Fitting an antibody to a rhodanese-like protein

An aspartate sits near the end of a helix on our target, a rhodanese-like domain-containing protein from Clostridiaceae. Around it lie greasy side chains and polar amides, with a pair of arginines on a loop farther along the surface. The binder is an antibody Fv, the paired heavy-chain and light-chain variable domains. Every structure and binding outcome here comes from computation, not experiment.

Target sequence: MYKDIDITESIKLIDENKDLIILDVRTEEEYKEDGYIKNAKLIPLGRLLFSIDELDGYEDSPILVYCRRGSRSMQACEILEDNGFTELYNMMGGFSKLVNEGPKELWNK

Starting antibody: VH: EVQLQQSGAELVKPGASVKLSCTASGFPFTLLYIHWVKQRPEKGLEWIGRIYVKKGKLKYDPKFQDKATITADTSSNTAYLQLSSLTSEDTAVYYCAGAYASGLDYWGQGTTLTVSS VL: DIQMTQSPASLSASVGETVTITCRASGNIGDNLAWYQQKQGKSPQLLVYNADDLADGVPSRFSGSGSGTQYSLKINSLQPEDFGSYYCQHDYRGLWTFGGGTKLEIK

Structure prediction before any mutation:
């Protein structure tokens, strides 16, 4: 079961967890043009099922999933849960909210 | 690209069971979530449930939990909806829909089921 | 569970008008809302997903909006081919819930 967490909780998770996988499920265009969270791995939602093996070995690792506003990342969490991933966090508000309200040093443009 | 072909119309007696089929092509079947949707003219669209084909993971609307059984056969690229203990309230068009990402779903043409007492 | 209340149940409008169909959720649904069009005798077709993203091939006169519990589908400059039924849909952890539908009749 995945957990919806707000931006404040997400920032804390990033700061306190060296094993955290940060998964960006936006499009490649959004990643390149809008910026991204530092150290994020990009797997767009539209190919996540094809590319699930890129996450082999991380089934029990903490994974923070984000998209632009939180809807695609919620769906990604459902896919990951269905594929045996056990510690999932959905970043509510997504990259848009992080850019507007979070520390600039967490993301690149 | 994804095509879903549903089985033909069924006329069935009350109390019987029926098994409707949905055959996928143009996409790897195991990567699909296959959903089933019921539509009676007066009731709109009702979601029945879905299967994640690769893992066989099922979810149902509680109101269909005792009515519907969803299965999939990867050797024939076919998902099935079995409906049991049929009544006149089961008379409807049944759709399958295949999905693999947000905004990427594809619908079959529908199968008309008539339960005639 | 989340209930979806769609309004109006039916709507008549002229070609060229702008119409708005609304969908209200009983709780916050996080923009996980889709809109479908169903023409008579046909299967549903996706118009909008994630509240405001148009599906491929959908004319730009369609737009989705909203957040929290209130969502709308807007059809600008209504065309004769827009006649049919419209449904909102929410996906909660793999469970789909449809609104009651809106019949759009064009005069």
């Amino acid at each position: 079961m995945y957990k919806d967490i707000d931006i404040t909780e997400s920032i804390k998770l990033i700061d306190e967890n060296k094993d955290l996988i940060i998964l960006d499920v936006r499009t490649e265009e959004e990643y390149k043009e809008d910026g991204y969270i530092k150290n994020a791995k990009l797997i767009p939602l539209g190919r996540l099922l094809f590319s699930i093996d890129e996450l082999d070995g991380y089934e029990d690792s903490p994974i923070l999933v984000y998209c632009r506003r939180g809807s695609r990342s919620m769906q990604a969490c459902e896919i990951l849960e269905d594929n045996g991933f056990t510690e999932l966090y959905n970043m509510m508000g997504g990259f848009s909210k992080l850019v507007n309200e979070g520390p600039k040093e967490l993301w690149n443009k | 690209e994804v095509q879903l072909q549903q089985s033909g119309a069924e006329l069935v007696k009350p109390g019987a069971s029926v098994k409707l089929s949905c055959t996928a092509s143009g996409f790897p079947f195991t990567l699909l979530y296959i959903h089933w949707v019921k539509q009676r003219p007066e009731k709109g669209l009702e979601w029945i449930g879905r299967i994640y084909v690769k893992k066989g993971k099922l979810k149902y609307d509680p109101k269909f939990q005792d009515k519907a059984t969803i299965t999939a056969d990867t050797s024939s690229n076919t998902a099935y909806l079995q409906l049991s203990s049929l009544t006149s309230e089961d008379t409807a068009v049944y759709y399958c829909a295949g999905a693999y990402a947000s905004g990427l779903d594809y619908w079959g043409q529908g199968t008309t089921l008539t339960v005639s007492s | 569970d989340i209930q979806m209340t769609q309004s109006p149940a039916s709507l008549s409008a002229s070609v060229g008008e702008t119409v708005t169909i609304t969908c209200r959720a009983s709780g916050n649904i996080g923009d996980n809302l889709a809109w479908y069009q169903q023409k008579q005798g046909k299967s549903p077709q996706l118009l909008v997903y994630n509240a405001d993203d148009l599906a491929d091939g959908v004319p730009s006169r369609f737009s989705g909006s909203g957040s929290g519990t209130q969502y709308s589908l807007k059809i600008n400059s209504l065309q004769p081919e827009d006649f049919g039924s419209y449904y909102c849909q929410h996906d909660y952890r793999g469970l789909w819930t449809f609104g009651g539908g809106t019949k759009l009749e064009i005069k």

Numbering runs sequentially along each chain and follows no antibody convention. The aspartate is target D82, and in the starting model it meets heavy-chain Y33, R50, Y52 and K57. Heavy-chain F27, L31 and Y100 gather around target F50, while the light chain reaches target R69, S71 and Q75. Each variant is built on, and compared with, the best design so far, called the template.

Relative to the starting template, heavy-chain R50->V/L104->V is predicted to weaken the association greatly. R50, in CDR-H2, forms a salt bridge with target D82, whereas L104, in CDR-H3, has no consistent target contact. The variant cannot be placed on the target with confidence. Valine is short and uncharged, so losing the bridge is a plausible cause, but the two substitutions are not tested separately.

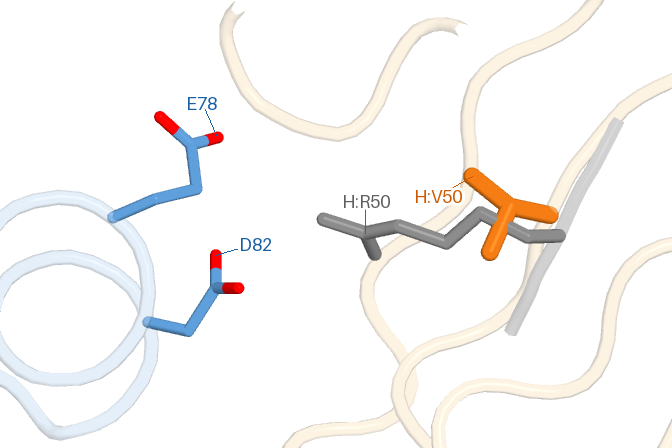
Heavy-chain R50->V, laid onto the earlier design's pose near target E78 and D82, with the old side chain gray, the new one orange and target residues blue. Dashes in these pictures mark polar contacts in a single prediction; the text follows the consensus of the predictions, so the two can differ.

Predicted binding by the light-chain G30->R variant surpasses that of the template. The glycine, in CDR-L1, only grazes target S71. Arginine reaches out to form a salt bridge with target D4 and lies against M92, so both its charged tip and its long stem probably help. Nearby, light-chain Y92 settles against target M74, while light-chain N50 loses its hydrogen bond to target S71 and light-chain R93 leaves target Y2. This variant becomes the template.

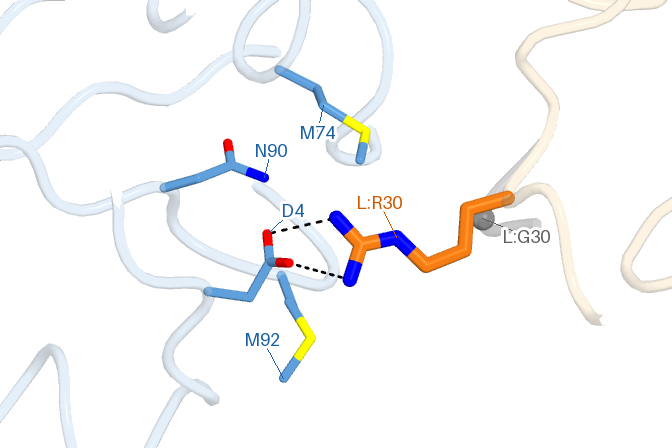
Light-chain G30->R with target D4, M74, N90 and M92.

If you make light-chain D52->E, predicted binding stays put. This CDR-L2 aspartate forms a salt bridge with target R69, and glutamate forms the same one. A flexible arginine can presumably accommodate the extra methylene without gaining from it. The template keeps D52.

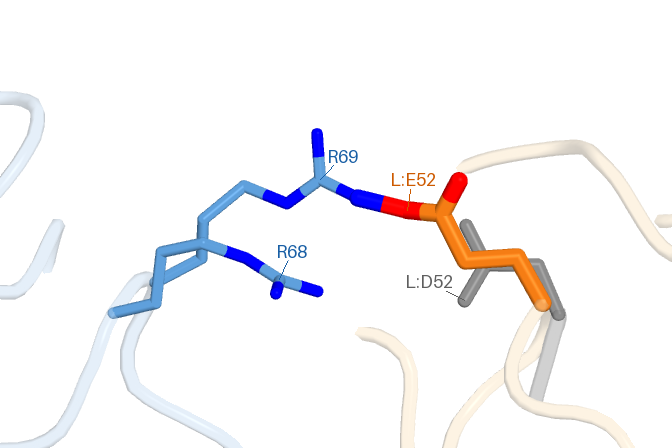
Light-chain D52->E with target R68 and R69.

In our screen, heavy-chain L58->T is predicted to leave binding essentially unchanged. Although the position belongs to CDR-H2, neither leucine nor threonine makes lasting contact with the target, which likely explains why trading a greasy side chain for a small polar one matters so little. The substitution is not kept.

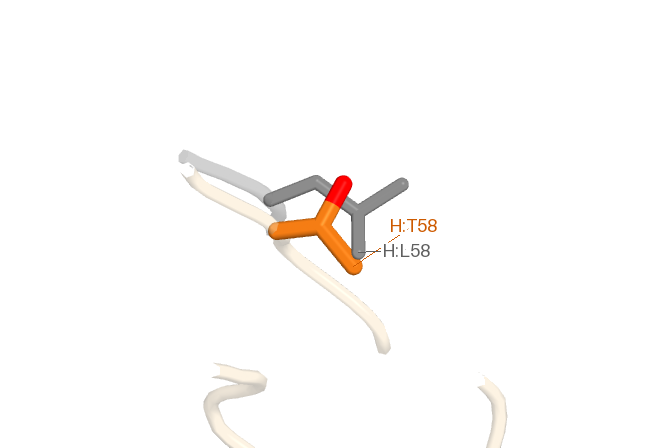
Heavy-chain L58->T, with no target residue close enough to be drawn.

Compared with the template, heavy-chain Y33->L sharply weakens the modelled association. The CDR-H1 tyrosine rests against target L49, I79 and D82 and also hydrogen-bonds to D82. With leucine, no reliable binding arrangement emerges. Leucine is hydrophobic but lacks the ring's reach and its hydroxyl, which suggests that greasiness alone is not enough here. Y33 stays.

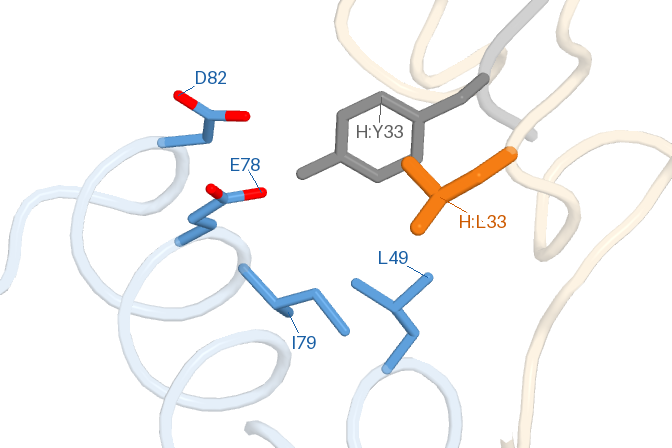
Heavy-chain Y33->L with target L49, E78, I79 and D82.

Computed binding by the heavy-chain F27->Y variant resembles that of the template. The CDR-H1 phenylalanine leans on target F50, one aromatic ring against another, whereas tyrosine just brushes it. Since the looser fit costs nothing evident, this particular contact may be a minor one. The template retains F27.

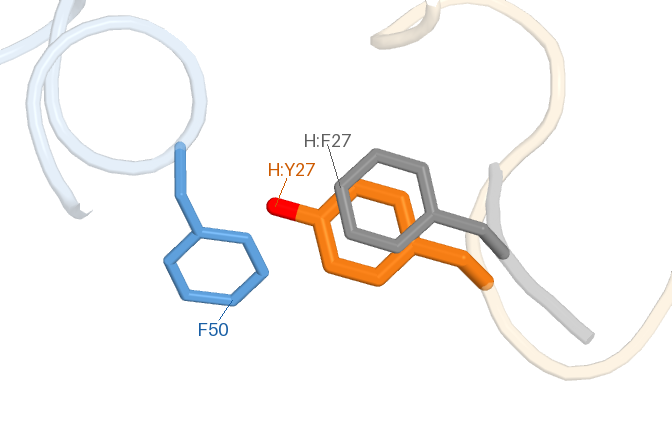
Heavy-chain F27->Y with target F50.

If you combine heavy-chain Y33->L/light-chain D52->E, expected binding goes down steeply. In the template these positions hold the target's L49, I79 and D82 patch and its R69, respectively, but the variant's placement is too uncertain to read new contacts. The single variants help: D52->E alone is neutral and Y33->L alone is very damaging, so the missing tyrosine is the likely cause. Neither is carried forward.

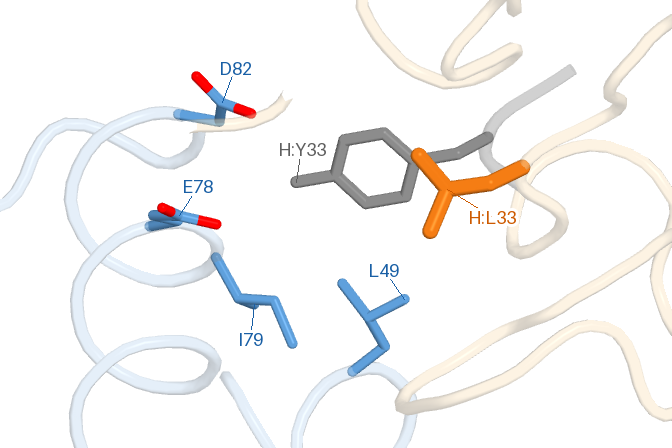
Heavy-chain Y33->L, from the paired variant, with target L49, E78, I79 and D82.

The calculations predict that light-chain D31->Y strengthens binding. The CDR-L1 aspartate forms a salt bridge with target R69, and tyrosine instead lies against that arginine. Light-chain N50 also gains a backbone hydrogen bond with R69. Aromatic rings pair well with arginine's flat, charged head, and an exposed salt bridge is often worth little because water competes for both partners. With light-chain D52 already supplying a negative charge, a ring may be more useful than a second acid. This variant is the new template.

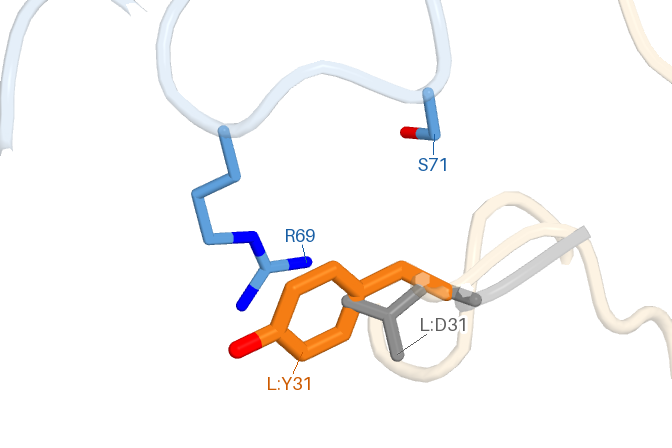
Light-chain D31->Y with target R69 and S71.

Relative to that template, light-chain Y92->I does not appreciably alter the predicted association. The CDR-L3 tyrosine sits against target M74, while isoleucine gives up that contact and only skims target E78. Light-chain N50 regains its hydrogen bond to target S71 and light-chain R93 returns to target Y2, but light-chain D91 comes close to the like-charged E78. These gains and losses may cancel. The template is unchanged.

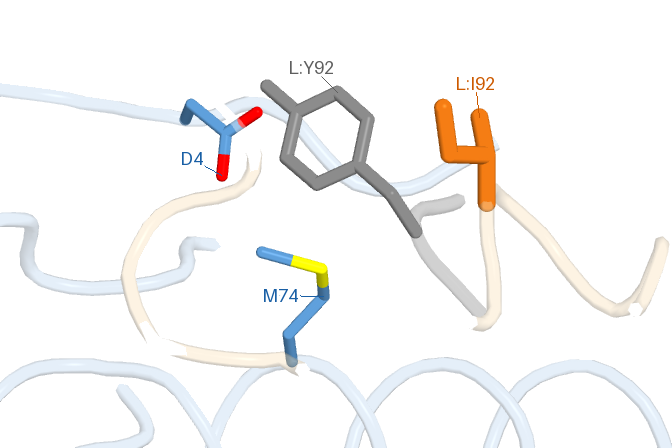
Light-chain Y92->I with target D4 and M74.

Modelled binding by the heavy-chain K55->R/light-chain Y92->I variant is about level with the template's. In CDR-H2, lysine hardly reaches target D82 and N83, whereas arginine rests on N83 and hydrogen-bonds to its backbone. I92 again gives up target M74, and light-chain D91 again approaches target E78. Light-chain N50 and R93 gain hydrogen bonds with target S71 and E78, respectively, while light-chain N32 slips off S71. The new bonds bring no net benefit, and the pair is set aside.

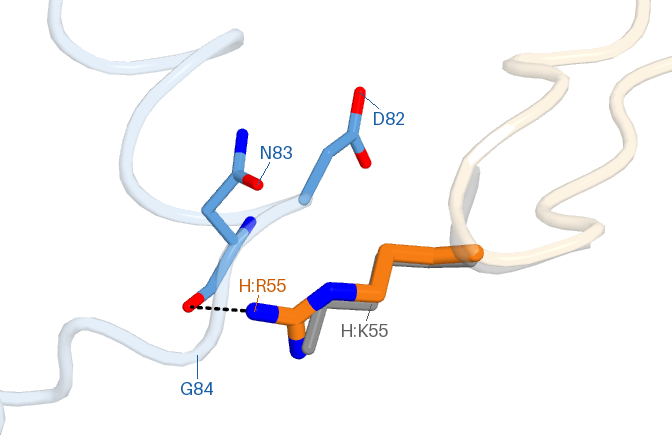
Heavy-chain K55->R, from the paired variant, with target D82, N83 and G84.

If you make heavy-chain Y52->R, predicted binding falls a long way. This CDR-H2 tyrosine covers target L49, D82 and N83 and hydrogen-bonds to N83. The arginine variant has no dependable modelled position on the target. A positive charge might seem a natural partner for D82, but heavy-chain R50 already fills that role, and a flexible charged chain is probably a poor replacement for a ring beside L49. Y52 remains.

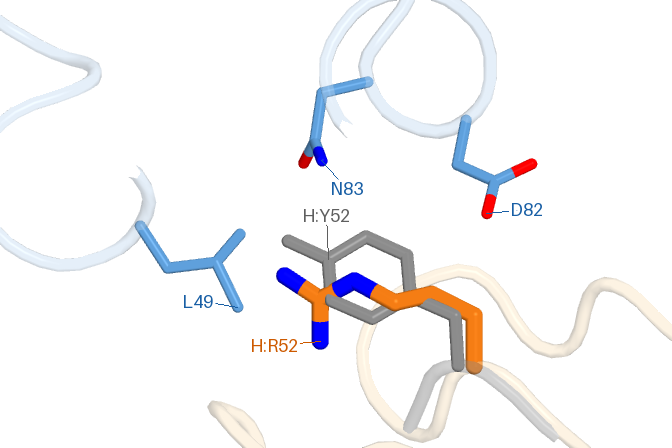
Heavy-chain Y52->R with target L49, D82 and N83.

Screened on the current template, which includes light-chain Y31, heavy-chain Y33->L is predicted to weaken binding severely. This time the contacts can be read: leucine scarcely reaches target L49, and tyrosine's contacts with I79 and D82 are gone, including the hydrogen bond. Heavy-chain K55 moves against target N83 and heavy-chain K59 forms a salt bridge with target E78, but these apparently cannot compensate. The tyrosine is kept.

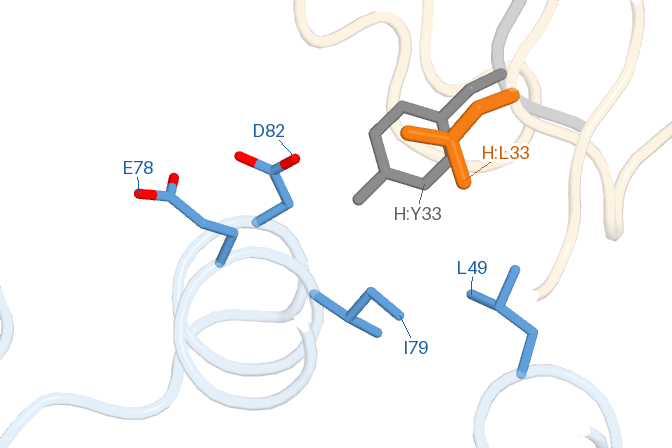
Heavy-chain Y33->L with target L49, E78, I79 and D82.

Against the same template, heavy-chain Y33->W greatly weakens the computed association. No trustworthy complex emerges to compare with tyrosine's fit against target L49, I79 and D82. Tryptophan is aromatic, but it is bulkier and carries its hydrogen-bond donor in a different place. Taken with leucine, this suggests that the position needs tyrosine's particular shape and hydroxyl, and the template holds on to it.

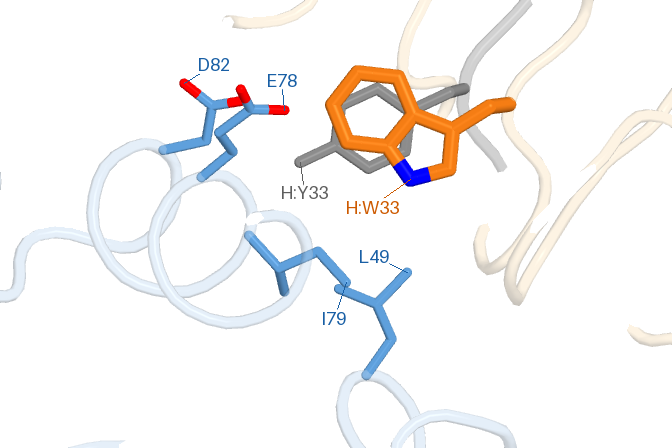
Heavy-chain Y33->W with target L49, E78, I79 and D82.

Predicted binding by the heavy-chain A99->S/light-chain Y92->I variant exceeds that of the template. Position 99, in CDR-H3, has no consistent target contact as alanine or serine, and I92 has none here either. Light-chain R30 and N32 take up contact with target M74 in place of Y92, while heavy-chain K57 leaves target D82. Since Y92->I alone is neutral, the gain seems to need the serine, on its own or through the pairing, but A99->S is never tested alone and the contacts do not reveal its role. Both substitutions enter the template.

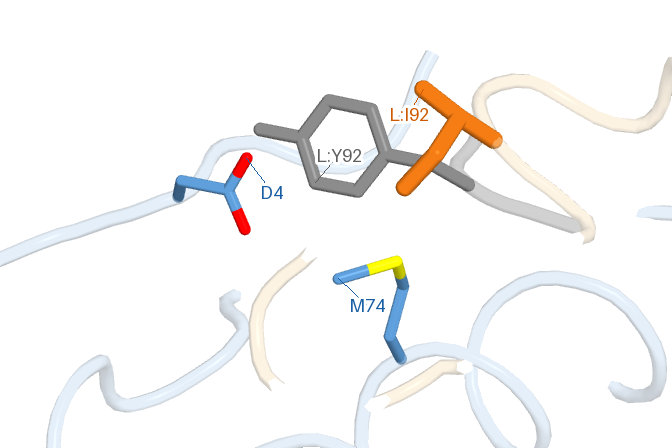
Light-chain Y92->I, from the paired variant, with target D4 and M74.

If you now make heavy-chain K55->R/light-chain W96->T, expected binding holds steady. Arginine once more turns lysine's glancing approach into contact with target N83 and a hydrogen bond to its backbone. Position 96, in CDR-L3, stays clear of the target with either side chain. The arginine's bond may be too exposed to add much, though it appears only in paired variants. Neither substitution is adopted.

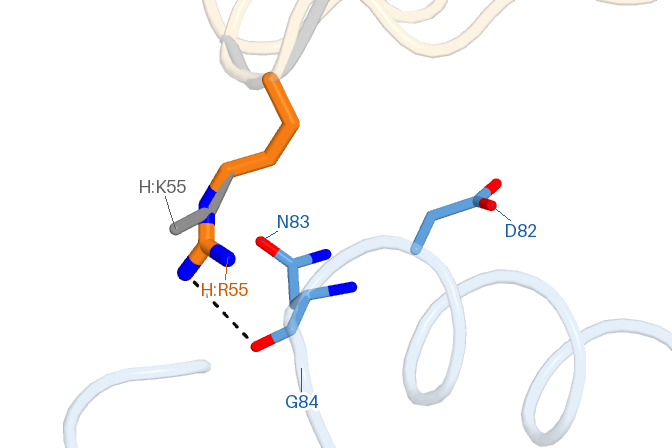
Heavy-chain K55->R, from the paired variant, with target D82, N83 and G84.

In the screen, light-chain N32->L is predicted to make little difference to binding. The CDR-L1 asparagine nestles against target S71 and M74 and hydrogen-bonds to Q75. Leucine, similar in size, touches the same residues without the hydrogen bond, and heavy-chain K57 returns to target D82. Nonpolar contact may make up for the lost polar one. The template keeps N32.

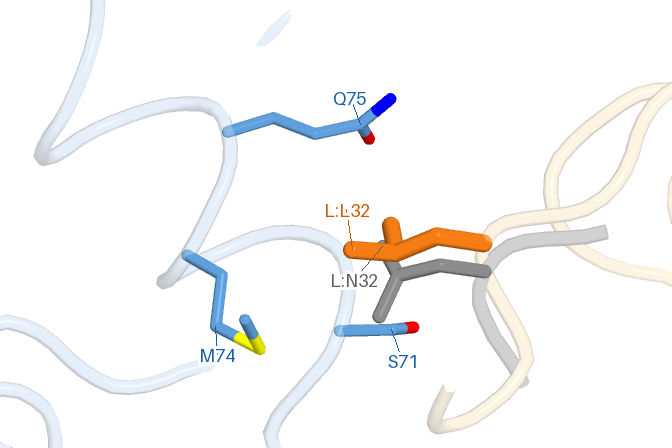
Light-chain N32->L with target S71, M74 and Q75.

The best design overall carries heavy-chain A99->S and light-chain G30->R/D31->Y/Y92->I. It is predicted to bind far better than the starting antibody, and its interface is modelled with confidence.

Final antibody: VH: EVQLQQSGAELVKPGASVKLSCTASGFPFTLLYIHWVKQRPEKGLEWIGRIYVKKGKLKYDPKFQDKATITADTSSNTAYLQLSSLTSEDTAVYYCAGSYASGLDYWGQGTTLTVSS VL: DIQMTQSPASLSASVGETVTITCRASGNIRYNLAWYQQKQGKSPQLLVYNADDLADGVPSRFSGSGSGTQYSLKINSLQPEDFGSYYCQHDIRGLWTFGGGTKLEIK

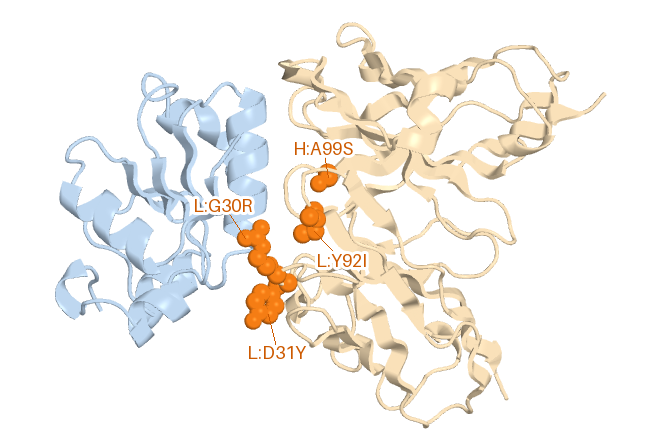
The whole final complex, with the target pale blue, the antibody pale orange and side chains that differ from the start as orange spheres.

For this target, the predictions favor heavy-chain tyrosines at 33 and 52, laying their rings against target L49 and D82 while hydrogen-bonding to D82 and N83, respectively. They also favor keeping heavy-chain R50 as the charge partner of D82, although that evidence comes from a paired substitution. Avoid leucine or tryptophan at heavy-chain 33 and arginine at 52. Heavy-chain F27, L31 and Y100 cover target F50, with tyrosine tolerated at 27.

On the light chain, the predictions favor arginine at 30 to reach target D4, tyrosine at 31 against target R69, and an acid at 52 facing the arginine loop. Position 32 accepts asparagine or leucine beside target M74 and Q75. Light-chain I92 is favored only in company with heavy-chain S99. An extra hydrogen bond to the backbone of target N83 shows no predicted benefit, so preserve the fit around D82 and look for gains where the light chain meets D4 and R69.